The target is a radical SAM core domain-containing protein from the Terrabacteria group.

Target sequence: MDSITYQIGDNLYLNITNRCTNECTFCIRNKSQLFNQNYSLWLEREPSALEVLAAIGDPGKYKQIVFCGYGEPLVRLETVKEILLQPAISEARNTIKRIDTNGLANIFWGKNILPELSGLVDYMSISLNAHDAATYQKICRPFYGLPAFAAILDFIKEAKKVVPQVEISVVDLPIVDQAKCAAIAKELGVKLRIRPYYETTYTP

Starting nanobody binder, numbered sequentially: EVQLVESGGGLVQAGESLRLSCAASGSTISTLLMGWYRQPPGKQREGVAAITPAGSLTYAESVKGRFAISKANAKNTVYLQMNSLRPEDTAVYYCKVIRGLRSYWGQGTQVTVSS

Modelled complex:
């Protein structure tokens, strides 16, 4: 209800759930004191696809529509698909349809969900965040524990089969070995994006 | 819901092997994250090994090279082969399955390794 959408530059970000599979140390969720002071992305309830569509308005006004937000959007897979299948969205061909995800949706759903997104998503940014499982566990605190990192690598491989543009991202934290992250990106055949870390700001 | 039954624990000498089994019912395991955890005497439960649906394996550093996780989808069963056992491997071993944000645990099987 409060912040179903938010705009950064020419991109519209969609905020459809509070639910997440991680408790990342750098995540806006883990700065709950700052959130309580700012109060912008917490949802009183999960919006319906129709409520999200109404909040989008004319998608042609934006360079990208990005599923992102407070939580992990792919825990609401059916709602994501319902939005993307609407003619107003699917026929807005000059607007990139993007998903930013932590890459744990296949474990969450207990199936490979990437084929269900075929033809619907132009760009996927997958938050790898670390160079190994131990570091991932320390900074992302996944519900799934140490195996989460291997599951994200599996997810990236499946995403590449379906989504035209796939990147992985990491936050610029001292504990993260960016050279090892770059080696992983090269081995997987995907781009690496380094996200700046600022304690008082969110960087999408 | 998902029910898990561990078996194969017991008392063994250091250097010997055991194979633990975890039979699942109420869901097909081929699509789930499955793993083994252990609780040593007087300590917190810790992860030992896990297998993703894709077959990717994760091991705790203390068991790498000695333990092997595997699964038989046709039997809806996950295994832990424990070789070169040490007294510090003494623990109650638990099977865990994760579906969504819910964890399902077995009741555990005792493994005791005498020196």
């Amino acid at each position: 209800m409060d912040s179903i959408t938010y705009q950064i530059g020419d991109n519209l970000y969609l905020n459809i759930t509070n639910r997440c599979t991680n408790e990342c140390t750098f995540c806006i969720r883990n700065k709950s004191q700052l959130f309580n002071q700012n109060y912008s992305l917490w949802l009183e309830r999960e919006p319906s696809a129709l409520e999200v569509l109404a909040a989008i308005g004319d998608p042609g006004k934006y360079k990208q529509i990005v599923f992102c937000g407070y939580g992990e959007p792919l825990v609401r897979l059916e709602t994501v698909k319902e939005i993307l299948l609407q003619p107003a969205i699917s026929e807005a061909r000059n607007t990139i349809k993007r998903i930013d995800t932590n890459g744990l949706a296949n474990i969450f759903w207990g199936k490979n969900i990437l084929p269900e997104l075929s033809g619907l998503v132009d760009y996927m940014s997958i938050s790898l965040n670390a160079h190994d499982a131990a570091t991932y566990q320390k900074i992302c605190r996944p519900f799934y524990g140490l195996p989460a990192f291997a599951a994200i690598l599996d997810f990236i491989k499946e995403a590449k089969k379906v989504v035209p543009q796939v990147e992985i991202s990491v936050v610029d934290l001292p504990i993260v070995d960016q050279a090892k992250c770059a080696a992983i990106a090269k081995e997987l055949g995907v781009k690496l994006r380094i996200r700046p870390y600022y304690e008082t700001t969110y960087t999408p | 819901e998902v029910q898990l039954v561990e078996s194969g624990g017991g008392l063994v000498q250091a250097g010997e092997s055991l194979r633990l089994s975890c039979a699942a019912s109420g869901s097909t395991i081929s699509t789930l994250l499955m793993g083994w955890y252990r609780q040593p005497p007087g300590k917190q439960r810790e992860g030992v090994a896990a297998i993703t649906p894709a077959g990717s394996l994760t091991y705790a550093e203390s068991v790498k090279g000695r333990f092997a996780i595997s699964k038989a989808n046709a039997k809806n069963t996950v295994y832990l082969q424990m070789n070169s056992l040490r007294p510090e491997d003494t623990a109650v071993y638990y099977c865990k399955v994760i579906r969504g944000l819910r964890s399902y645990w077995g009741q555990g099987t005792q493994v005791t390794v005498s020196s």

Every structure and change in binding described here was predicted, not measured.

The first round changed the binder's threonine 31 to asparagine, in CDR1, where threonine touched target Gly110 and hydrogen-bonded to its backbone. Computed binding went up, and the variant became the parent, the design on which further mutations were made. Asn31 gave up the bond and lay against target Lys111, a trade that does not clearly explain the gain.

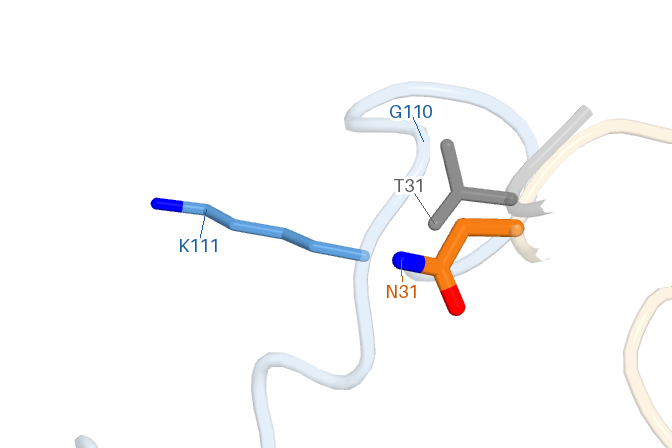
Threonine 31 to asparagine beside target Gly110 and Lys111, with the old side chain gray, the new one orange and target residues blue. Only one of the repeated predictions is pictured each time, with dashes for its possible hydrogen bonds; the description keeps to bonds found in a majority of the models.

Round two changed glycine 100 to arginine in CDR3, where the glycine backbone hydrogen-bonded to target Tyr144 and the backbone of target Phe108. Predicted affinity was lower. Arg100 kept both bonds and added packing against target Phe108 and Trp109, so the contacts do not explain the drop. The loop may need glycine's backbone freedom.

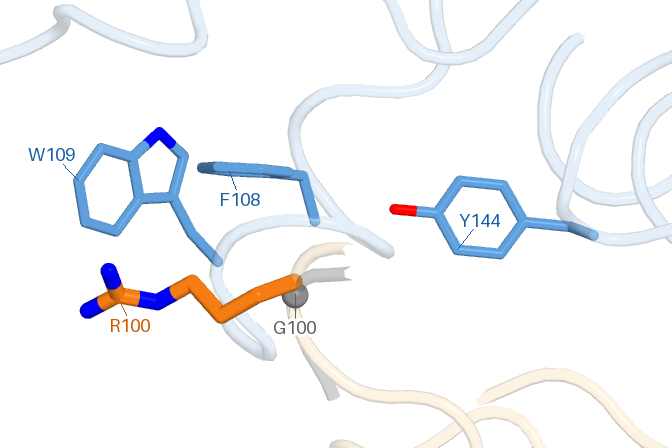
Glycine 100 to arginine, with target Phe108, Trp109 and Tyr144.

Round three paired alanine 50 to tyrosine with threonine 58 to valine in CDR2. Both old residues touched target Pro147, and Thr58 also met Leu146. The calculation favored the pair, which joined the parent. Both new side chains reached both target residues. An aromatic ring and a methyl in place of a hydroxyl plausibly suit this nonpolar patch, though neither mutation was tested alone.

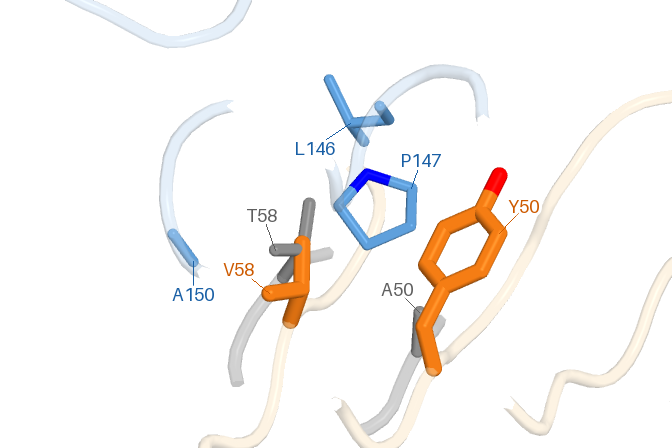
Alanine 50 to tyrosine and threonine 58 to valine, with target Leu146, Pro147 and Ala150.

Next came asparagine 31 to threonine and serine 103 to alanine. In this parent, Asn31 only grazed target Gly110 and Lys111, while Ser103 in CDR3 brushed target Phe143. Predicted affinity was higher, and both were carried forward. Thr31 regained its bond to the Gly110 backbone, and Ala103 made no lasting contact. Since this undid the first mutation in a new setting, the source of the gain is unclear.

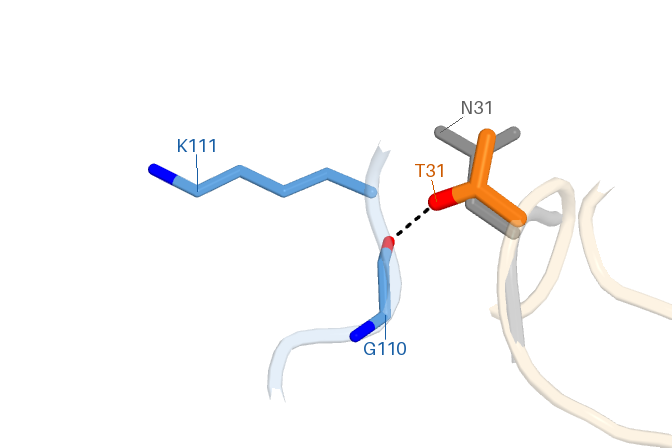
Asparagine 31 to threonine, with target Gly110 and Lys111.

Round five changed proline 53 to threonine and serine 56 to proline in CDR2. Pro53 had rested on target Ile107, and Ser56 had hydrogen-bonded to target Asp154. Computed binding went down sharply, and the binder could not be placed reliably. Proline lacks serine's hydroxyl, and relocating a rigid residue may also have reshaped the loop.

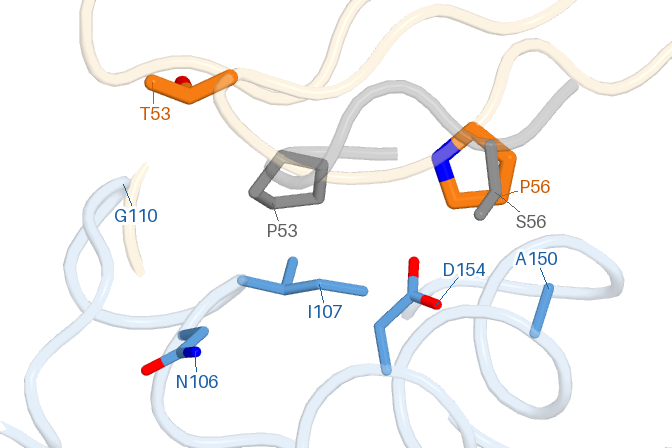
Proline 53 to threonine and serine 56 to proline, with target residues including Ile107 and Asp154.

Round six combined serine 56 to glycine with leucine 101 to tryptophan. The serine bonded to target Asp154, while the CDR3 leucine nestled against target Thr21, Phe108 and Phe143. The pair was expected to hurt badly. No dependable bound structure emerged, leaving both the missing hydroxyl and tryptophan's bulk as suspects.

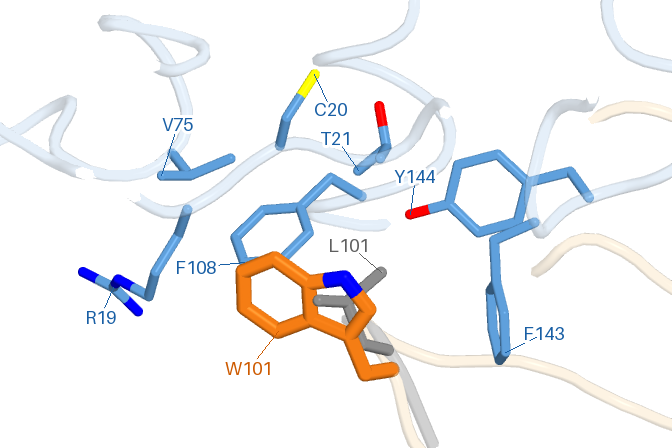
Leucine 101 to tryptophan, with target residues including Thr21, Phe108 and Phe143.

Leucine 33 to isoleucine and tyrosine 50 to isoleucine followed. Leu33 in CDR1 touched target Ile107, Tyr144 and Pro147, and Tyr50 covered target Leu146 and Pro147. The calculation strongly disfavored the pair and left the binder's position uncertain. Isoleucine branches close to the backbone, which may fit poorly around Pro147 even though it is hydrophobic.

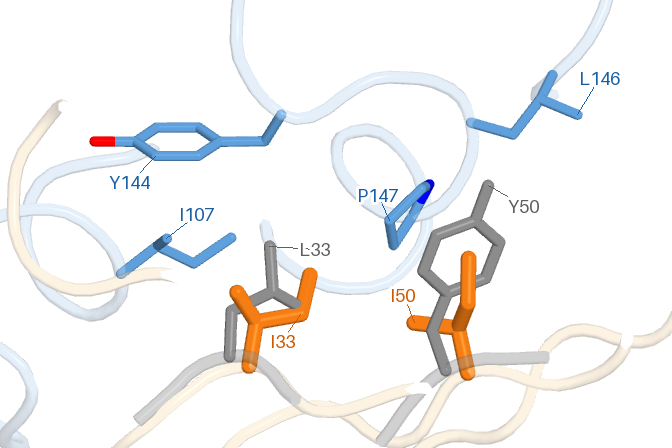
Leucine 33 and tyrosine 50 each to isoleucine, with target Ile107, Tyr144, Leu146 and Pro147.

Round eight changed threonine 52 to isoleucine and tyrosine 59 to leucine in CDR2. Thr52 touched target Ala151 and hydrogen-bonded to Asp154, while Tyr59 skimmed target Leu146. Predicted affinity was far lower. Ile52 sat against target Ala150 and Ala151, and Leu59 had no stable partner. Taking a hydrogen-bond donor away from the charged Asp154 is a likely cost, though it was not isolated.

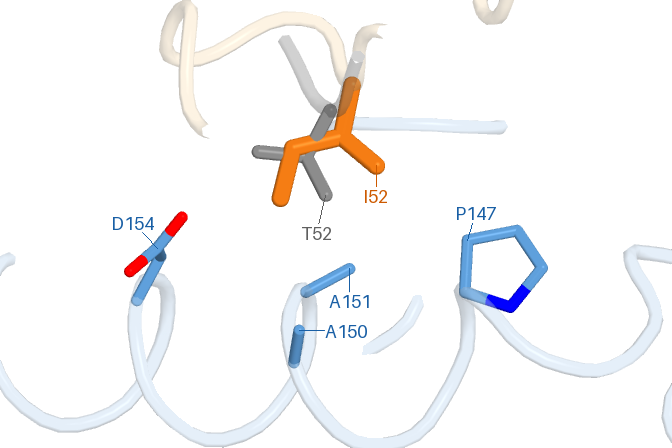
Threonine 52 to isoleucine, with target Pro147, Ala150, Ala151 and Asp154.

Round nine tried valine 58 to isoleucine, where valine lay on target Leu146 and Pro147. Computed binding fell steeply. Ile58 kept those partners and reached target Ala150, but the binder's Thr52 lost both its Ala151 contact and its bond to Asp154. One extra carbon may have been enough to shift the loop.

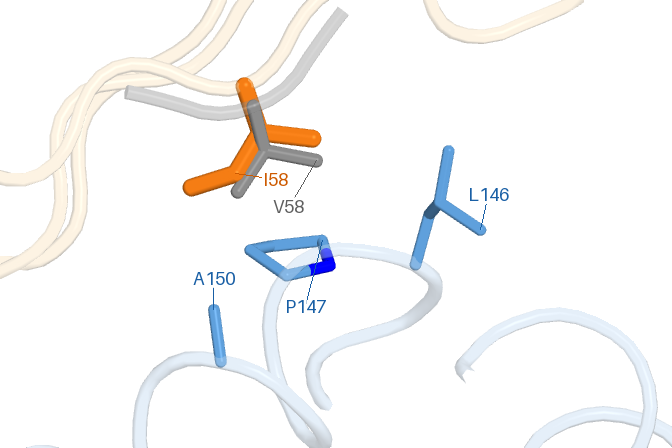
Valine 58 to isoleucine, with target Leu146, Pro147 and Ala150.

Serine 56 to glycine was then tested alone, at a position that hydrogen-bonded to target Asp154. It was heavily disfavored by the calculation. Gly56 made no consistent contact, and the binder's Thr52 also let go of target Ala151 and Asp154. Serine seems to support its neighbor's interactions as well as making its own, so this mutation could account for round six without the tryptophan.

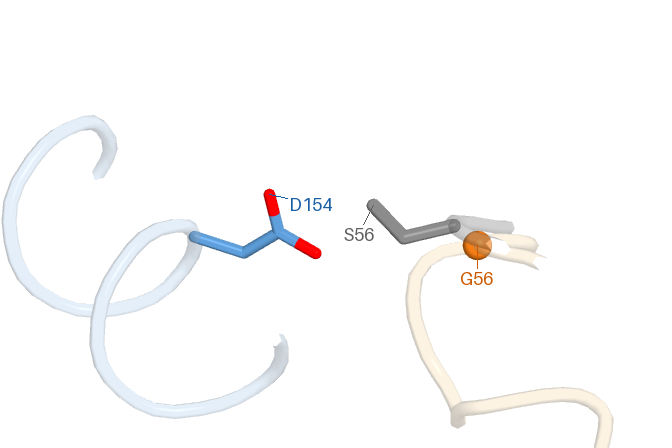
Serine 56 to glycine, with target Asp154.

Round eleven changed tyrosine 59 to histidine, replacing a ring that just reached target Leu146. Predicted affinity was essentially unchanged, and the parent stayed. His59 made the same glancing contact, suggesting that this side chain contributes little to the interface.

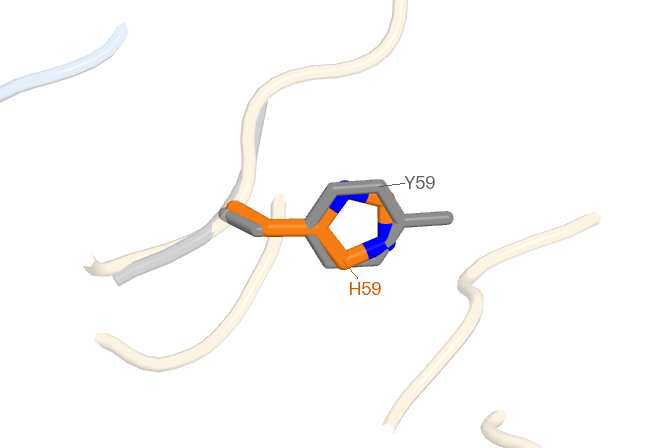
Tyrosine 59 to histidine, with no target residue near enough to draw.

Round twelve joined tyrosine 59 to leucine with glycine 100 to methionine. Tyr59 grazed target Leu146, and the Gly100 backbone bonded to target Phe108 and Tyr144. Computed binding dropped a long way. Leu59 held no steady contact, while Met100 kept the bonds and leaned on target Phe108 and Trp109. The resemblance to arginine hints again at a cost for replacing glycine, although Leu59 may have contributed.

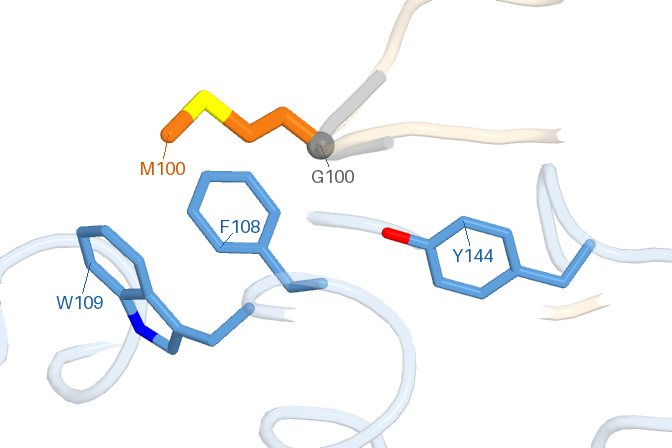
Glycine 100 to methionine, with target Phe108, Trp109 and Tyr144.

Valine 58 to isoleucine next appeared with glycine 100 to aspartate. The valine touched target Leu146 and Pro147, and the glycine bonded to target Phe108 and Tyr144. Together the mutations were expected to hurt greatly. The modelled complex was too uncertain to read, but both positions had already proved sensitive on their own.

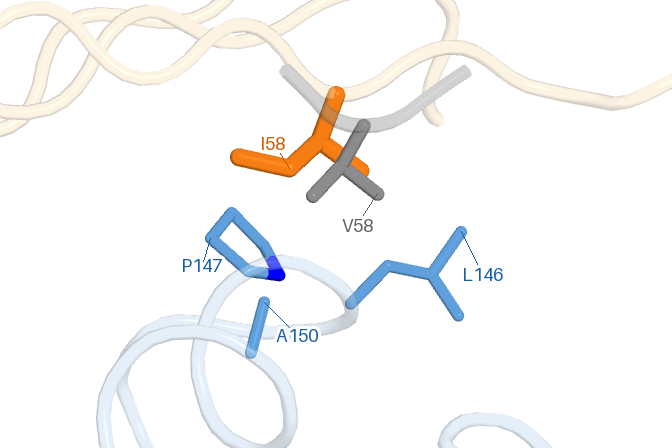
Valine 58 to isoleucine, near target Leu146, Pro147 and Ala150.

Round fourteen changed leucine 32 to tyrosine and leucine 33 to valine in CDR1. Leu32 brushed target Gly110, and Leu33 spanned target Ile107, Tyr144 and Pro147. Predicted affinity was much lower. Tyr32 found no regular partner, and Val33 no longer reached Tyr144. The binder's Thr31 and Arg99 now pressed against Gly110, but Thr31 lost its hydrogen bond, and Thr52 lost target Ala151 and Asp154. Such scattered changes suggest that the binder sat differently.

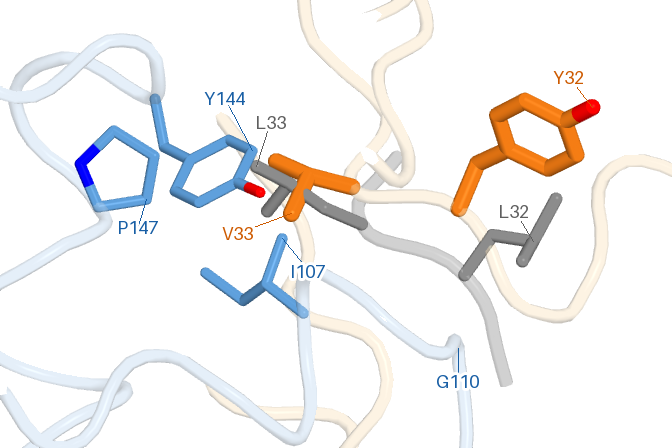
Leucine 32 to tyrosine and leucine 33 to valine, with target Ile107, Gly110, Tyr144 and Pro147.

Proline 53 to lysine and serine 56 to leucine followed, at the residues that met target Ile107 and Asp154, respectively. The calculation disfavored them by a wide margin and gave no trustworthy placement. Leucine cannot supply serine's hydrogen bond, a plausible problem shared by every replacement at 56.

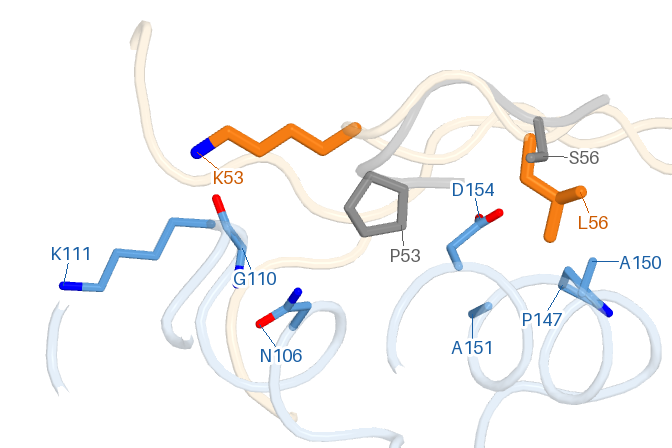
Proline 53 to lysine and serine 56 to leucine, laid onto the parent's pose, with target residues including Asn106, Ala150 and Asp154.

Round sixteen changed tyrosine 50 to alanine and proline 53 to glycine. Tyr50 covered target Leu146 and Pro147, and Pro53 met target Ile107. Computed binding went down. Ala50 kept only Pro147 and Gly53 had no lasting contact, while the binder's Leu33 lost target Tyr144 and its Val58 lost Leu146. Thinner hydrophobic packing probably explains the decline.

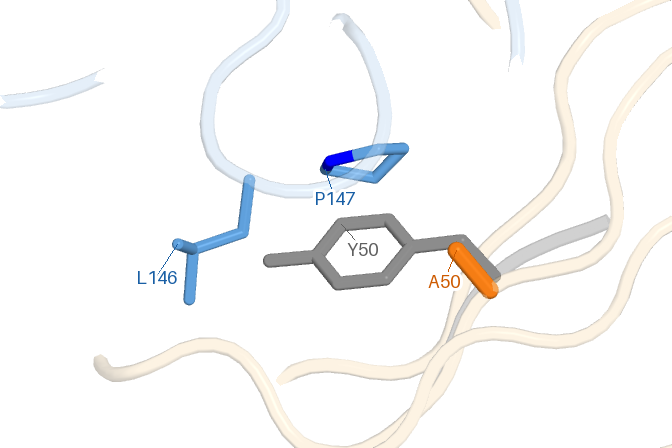
Tyrosine 50 to alanine, with target Leu146 and Pro147.

Round seventeen paired tyrosine 50 to valine with glycine 100 to methionine, altering the ring over target Leu146 and Pro147 and the residue bonded to target Phe108 and Tyr144. Predicted affinity was far lower, with no clear bound arrangement. Shorter reach at 50 and reduced flexibility at 100 could both have mattered.

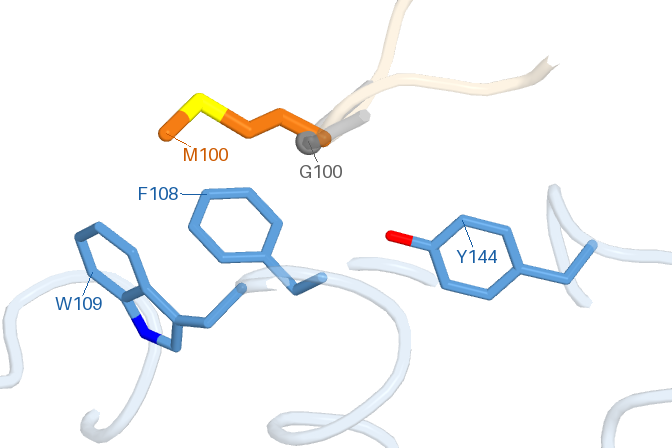
Glycine 100 to methionine, near target Phe108, Trp109 and Tyr144.

Round eighteen changed valine 58 to tyrosine, at the contact with target Leu146 and Pro147. The mutation was expected to hurt severely, and the binder's position was unresolved. As with isoleucine, the site probably lacked room for a larger side chain.

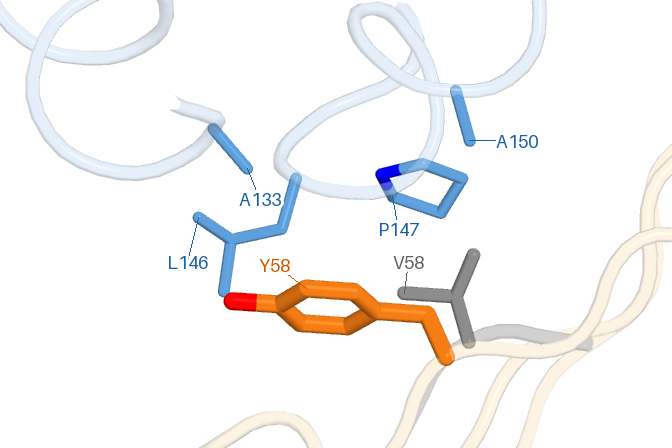
Valine 58 to tyrosine, with target Ala133, Leu146, Pro147 and Ala150.

The best design was the parent from round four, carrying alanine 50 to tyrosine, threonine 58 to valine and serine 103 to alanine. Its predicted affinity was far higher than the starting nanobody's, and its interface was modelled with confidence.

Final sequence: EVQLVESGGGLVQAGESLRLSCAASGSTISTLLMGWYRQPPGKQREGVAYITPAGSLVYAESVKGRFAISKANAKNTVYLQMNSLRPEDTAVYYCKVIRGLRAYWGQGTQVTVSS

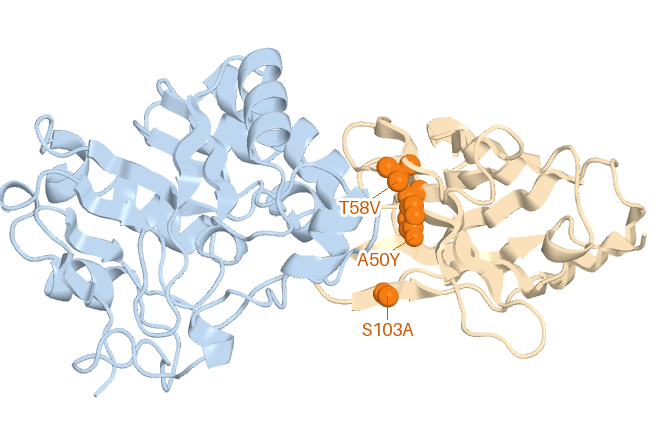
The final complex, with the target pale blue, the binder pale orange and side chains that differ from the start as orange spheres.

Against this target, the predictions favor closely fitted hydrophobic packing beside a polar anchor. The binder's Leu33, Tyr50, Pro53 and Val58 cover target Ile107, Tyr144, Leu146 and Pro147, with an apparent preference for leucine's reach at 33, a ring at 50, proline at 53 and a compact side chain at 58. The anchor is target Asp154, which calls for small hydroxyl-bearing residues at binder positions 52 and 56. In CDR3, the favored design keeps glycine at 100 for its backbone bonds, flanked by nonpolar Ile98 and Leu101 around target Phe143. Binder positions 31 and 59 look more forgiving.

The calculations argue against removing either hydroxyl, enlarging residue 58 or giving residue 100 a side chain. Extra contacts alone were a poor guide, since several variants touched more of the target while their predicted affinity fell.